# A minibinder against a DUF721 protein

A proline sits in a strand, an unusual home for that residue, at the site we examine on the DUF721 domain-containing protein of Corticibacter populi. Around it lie other strands and a helical stretch rich in leucine and alanine. Every structure and binding outcome here comes from computer prediction, with nothing measured.

Target: MRLEQIVQRSPLLAQLAQQAGQAARLLELVRPLLPVALRSTVQAGPVEGEQWCLIVPNSAAAAKLRHLSPDLLAHLQAHWQAQRAASAPGQDPASALPTLPRITQLRLRIGSAQGQPPVAGEQK

Starting binder, 91 residues: SENWRLDWIAEVLSEGLKLKDEMSREDFMRIFRFDMNHAEFRLERNPNYKREALEKLLSIFREFAEKYDDEEAKRILRDLARKVERRIESQ

Predicted structure:
């Protein structure tokens, strides 16, 4: 049974699972452009409109990702354009993944590192 | 107003308990982390939640931290509870 079929039992969870899957697919598109040190530590946050939130573990990671943002946005735009061109008649909708949204802005948020032990001051 | 963050959080956590054994831990925790990160983001960007709403949210996070067996899920819920508690204390 596929994850989407399981969460369809709750309309709320189905919506949230779809949002999580969409964000994960966006992250996989940009992950190869990230420095190796960031590839495992950046998390996909939500999409709101044309803005996509990326969650980073600290301010140094945020600064690096901010520097990369124009390249990441150009890559996402290129994929979005290719996706539109590939929406030709005859696509099998039963096997097709939902189209990814257009992203024109990245929002960076410093979040708690998952799996990292808590420390005094709770920085991260 | 958007009710998904405050009124639906108990529903999300309750439905997660019902469905967690029907999927792999990897799949469940991916969705759980995304949902809790989303809740944390909204909490941080909405400084004007009323005290009653924050107290309800605190009790929800604490209740479900006891109900989930997974230690990472418990830690995430306890961290969120602590964040809500600090918000209440700052009012």

Each candidate is compared with the baseline, the best design so far. Mutations are always in the binder.

## The binder's glutamates

What is the verdict on E11D, in helix 1: tighter, looser or the same binding?

Result: About the same, as predicted. E11 rests against target L12, which the shorter aspartate only grazes. Elsewhere, binder E15 and H38 gain hydrogen bonds to target S10 and E48, with no clear net benefit. We keep E11.

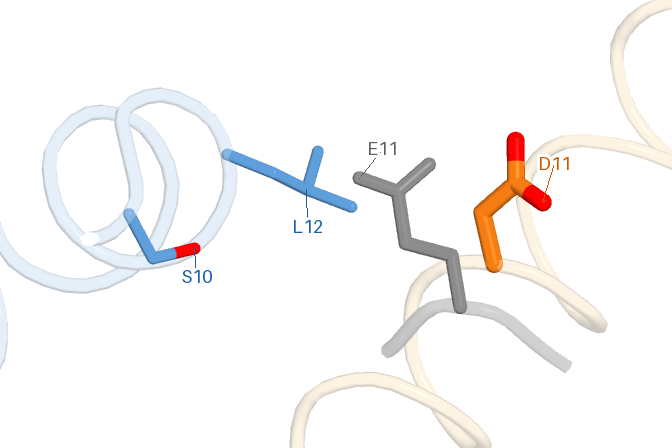
E11D beside target S10 and L12, with the old side chain gray, the new one orange and target residues blue. Here and below, any dashes link polar atoms that lie close in one sampled model; a bond that most other predictions lack is treated as absent in the text.

Is E22A, also in helix 1, worse at binding than the baseline?

Result: Yes, it is predicted to be worse. E22 lies against target I6 and forms a salt bridge with target R9. Alanine has neither the reach nor the charge for this, which may explain why the model finds no reliable pose.

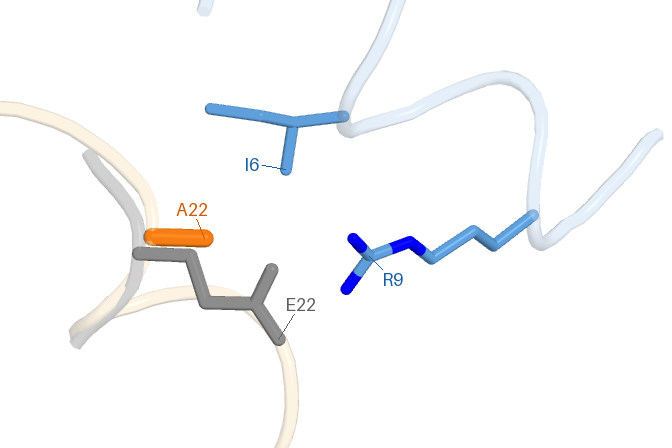
E22A with target I6 and R9.

Is E89A, in helix 4, harmful or helpful?

Result: Neither, the model suggests. Neither side chain makes lasting contact with the target. Binder F41 loses its contact with target R109, at no evident cost, and the baseline stands.

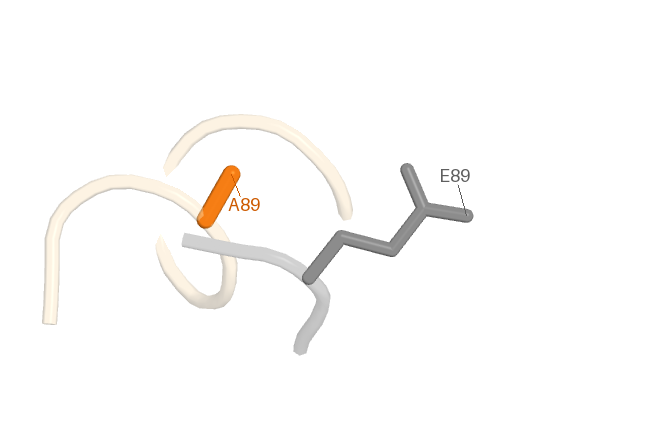
E89A, with no target residue near enough to draw.

Would a candidate with E11L and E15M, both in helix 1, outcompete the baseline?

Result: No, it is predicted to lose by a wide margin. In the baseline, E11 meets target L12, while E15 meets target S10 and L13. Nonpolar replacements might seem to suit those leucines, yet no dependable complex emerges. We cannot tell which mutation is responsible.

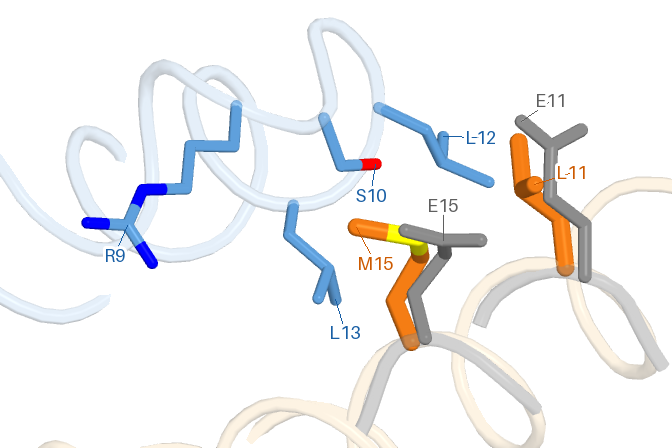
E11L and E15M with target R9, S10, L12 and L13.

## The nonpolar face and its surroundings

Is V12W in helix 1, together with F34V in helix 2, worth pursuing?

Result: No, predicted binding is far worse. V12 touches target L12 and L16, and F34 spans target Q19, A20, A23, G45 and P46. Tryptophan could crowd the first site and valine underfill the second, but the docking is too uncertain to say.

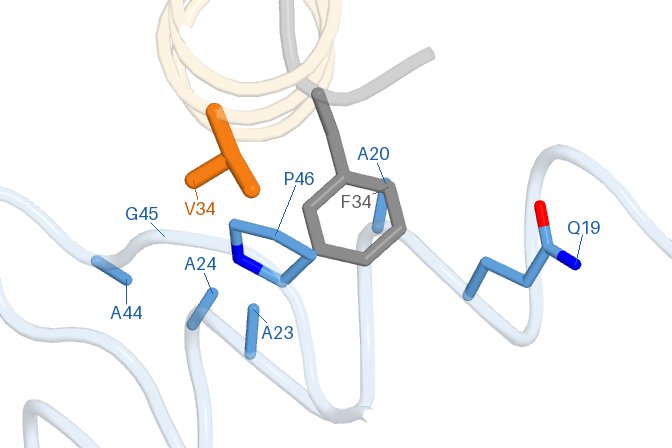
F34V with target Q19, A20, A23, G45 and P46.

Say we put F41Y into helix 2. Do we see a gain, a loss or no real change?

Result: A predicted loss. F41 leans on target R109, whereas the tyrosine candidate has no trustworthy pose. Tyrosine adds only a hydroxyl, so perhaps that group lacks room or a hydrogen-bond partner.

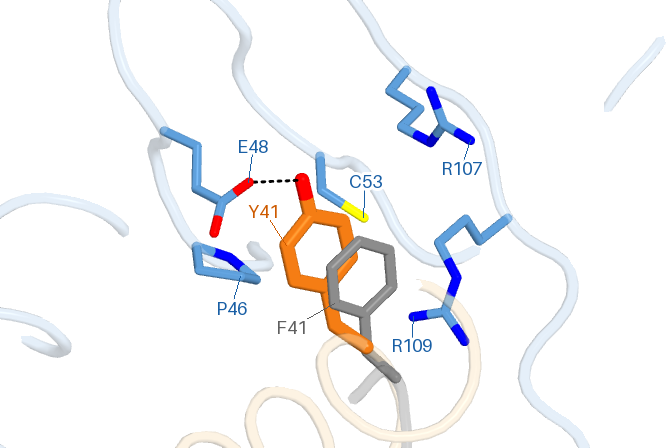
F41Y with target P46, E48, C53, R107 and R109.

What about F34M with R87Q: tighter, looser or the same?

Result: Much looser, by prediction. F34 normally bridges the target's helix and strand, while R87, in helix 4, has no stable contact. The model cannot place this candidate reliably. Suspicion falls on losing the ring, though the pair alone cannot establish that.

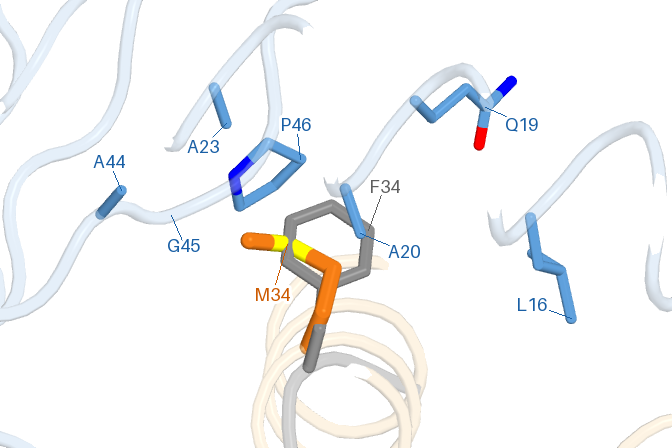
F34M with target L16, Q19, A20, A23, G45 and P46.

Does I76L, in helix 4, bind worse than the baseline?

Result: No, it is computed to be roughly equivalent. I76 just brushes target Q114, and leucine holds no contact. The hydrogen bonds from binder E15 and H38 appear again, and F41 leaves target R109. We keep I76.

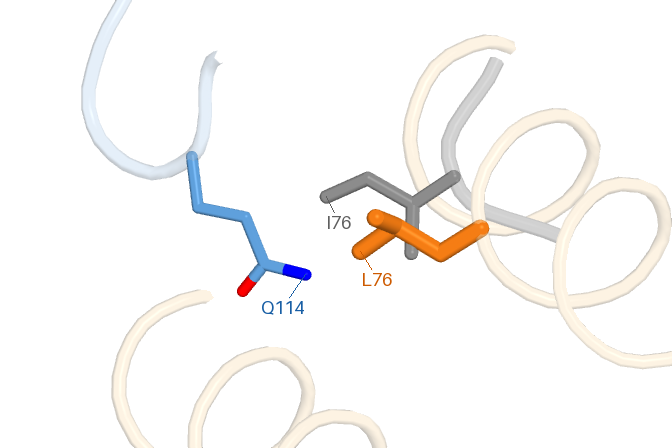
I76L beside target Q114.

Does V12E help or harm?

Result: It harms greatly, according to the model. Valine sits against target L12 and L16, and with glutamate there is no convincing pose. The likely problem is a charge pressed against leucines, which cannot replace the water it gives up.

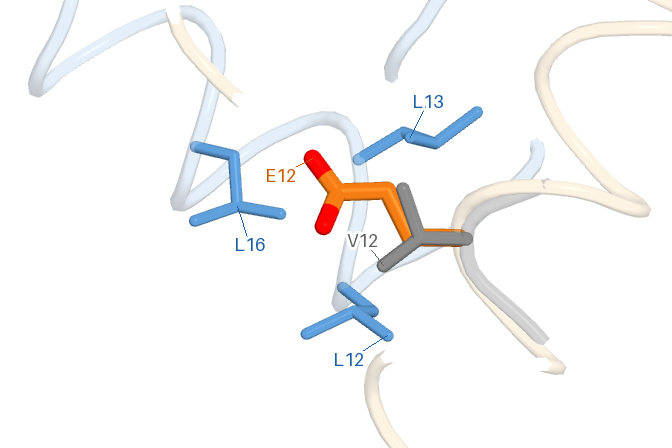
V12E with target L12, L13 and L16.

Would F34M alone beat the baseline?

Result: No, it is expected to fall far behind. Again no reliable complex forms, so R87Q is not needed to explain the earlier loss. Target A20, A23, G45 and P46 offer a surface of small residues, which a flat, rigid ring plausibly covers better than flexible methionine.

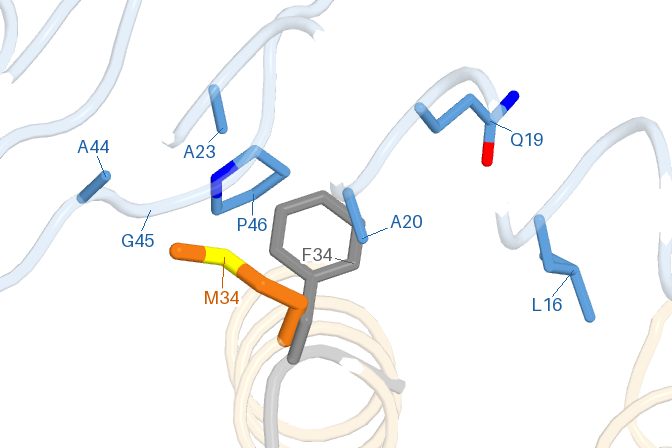
F34M with target L16, Q19, A20, A23, G45 and P46.

Is E22G, paired with D27E in helix 2, worth taking further?

Result: No, it is modelled as binding far worse, with no secure pose. Glycine removes the side chain that meets target I6 and R9, and it tends to loosen helices. D27E lengthens a residue touching target L3. The loss fits what we saw with E22A, but either mutation may contribute.

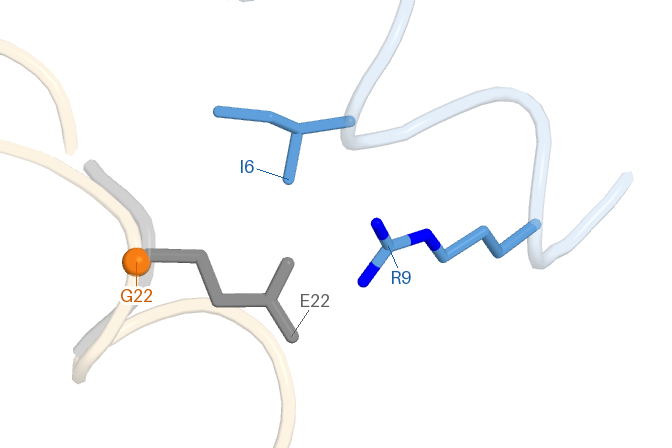
E22G with target I6 and R9.

Suppose we combine V12T with I31L, in helix 2. Is that a gain, a loss or no real change?

Result: A large predicted gain, and this candidate becomes the baseline. Threonine, neutral and shaped like valine, keeps the contact with target L12 but drops L16. Position 31 moves from target L3 to A17. Binder F34 now reaches target L16, E15 and H38 hydrogen-bond to target S10 and E48, and M23 loses target L3.

The nonpolar face may simply seat better, since those same hydrogen bonds appear in candidates that gain nothing. Neither mutation is tested alone, so the credit belongs to the pair.

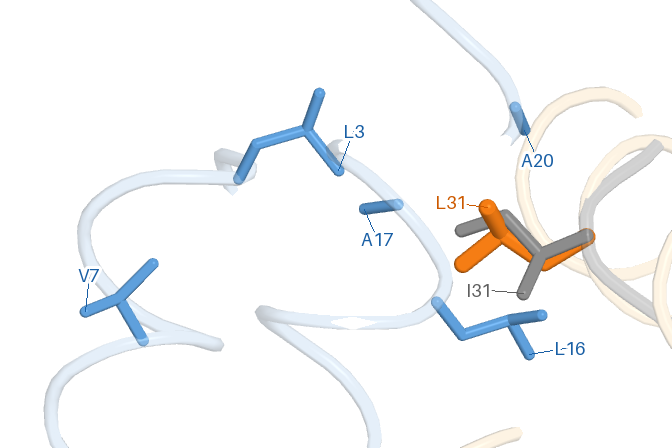
I31L with target L3, V7, L16, A17 and A20.

## Helix 2 along the target's strands

On this new baseline, do E15D and F41Y together make binding tighter, looser or the same?

Result: Far looser, the model predicts, and the pose is uncertain. Baseline E15 hydrogen-bonds to target S10 and touches L13, a reach that aspartate may lack. F41 now nestles among target P46, E48, C53 and R107, where a hydroxyl may fit poorly. We cannot apportion the loss.

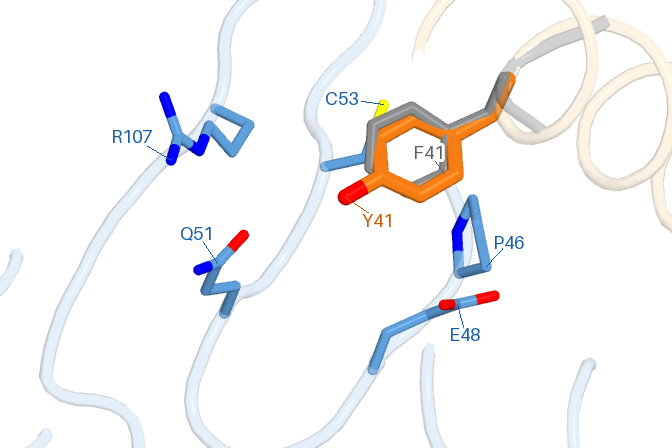
F41Y with target P46, E48, Q51, C53 and R107.

Is H38S, in helix 2, a poorer binder than the baseline?

Result: No, it is predicted to be better, and we carry it forward. Histidine touches target P46 and hydrogen-bonds to E48, while serine keeps only the proline contact. Elsewhere, binder E40 gains a hydrogen bond to target S112, and E22 and M23 regain target I6 and L3. A smaller side chain may let the binder settle more closely, outweighing the lost bond.

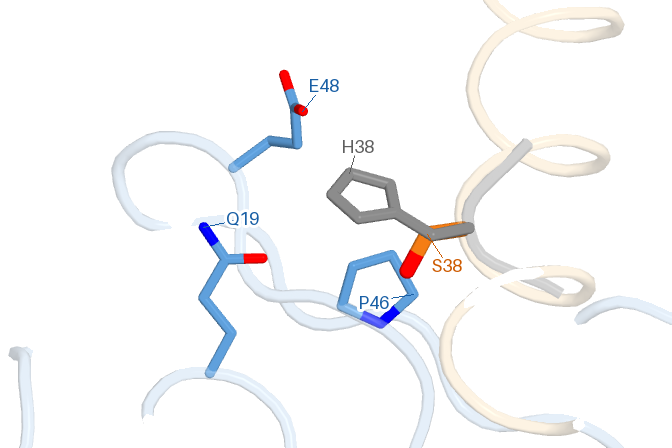
H38S with target Q19, P46 and E48.

Is F41Y with R62K, in helix 3, harmful or helpful?

Result: Very harmful, by prediction. Baseline F41 touches target P46, E48, C53, R107 and R109, and no credible pose survives the mutations. R62 has no persistent contact and lysine preserves its charge, making tyrosine the likelier cause.

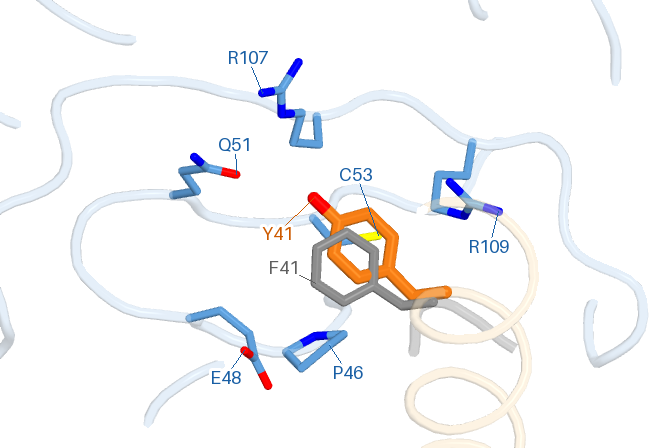
F41Y with target P46, E48, C53, R107 and R109.

Would F41Y alone outcompete the baseline that carries S38?

Result: No, it is predicted to lose heavily, again without a settled pose. The hydroxyl is thus enough by itself. Every candidate with tyrosine here fares worse, which suggests that the site around target P46 and C53 accepts the ring but not a polar tip.

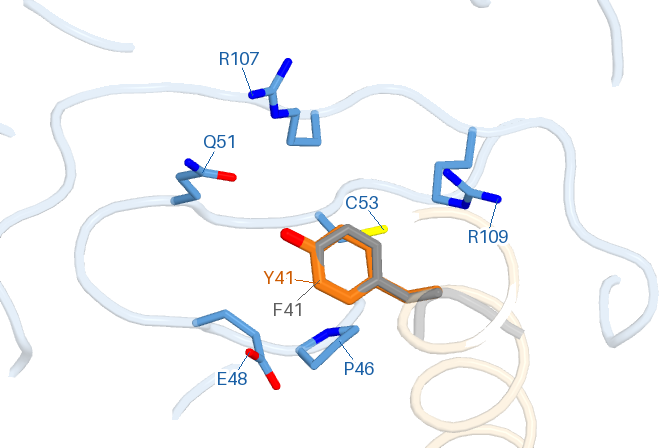
F41Y on its own, with target P46, E48, C53, R107 and R109.

## The whole interface

The best design carries V12T, I31L and H38S. It is predicted to bind far better than the starting binder, with a confidently modelled interface.

Final binder: SENWRLDWIAETLSEGLKLKDEMSREDFMRLFRFDMNSAEFRLERNPNYKREALEKLLSIFREFAEKYDDEEAKRILRDLARKVERRIESQ

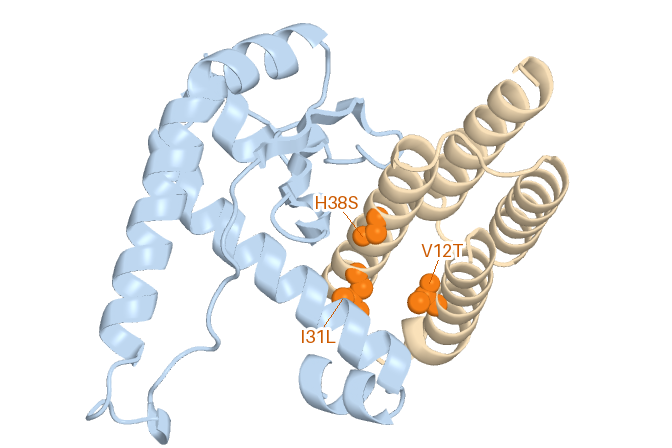
The final complex, with the target pale blue, the binder pale orange and side chains that differ from the start as orange spheres.

What does this target want? The predictions favor two phenylalanines on binder helix 2: F34 across target L16, A20, A23, G45 and P46, and F41 among target P46, E48, C53, R107 and R109. Between them they favor a small serine at 38. They also favor threonine at 12 paired with leucine at 31, the leucine lying against target L16 and A17.

Polar contacts frame this core. Binder E22 pairs with target R9, and E15 hydrogen-bonds to target S10. Though never mutated here, binder E44 pairs with target R109, R42 and R45 pair with target E48, and N37 and E40 hydrogen-bond to target Q43 and S112.

The predictions argue against methionine at 34, tyrosine at 41, glutamate at 12, stripping the side chain from 22, and making 11 and 15 nonpolar together.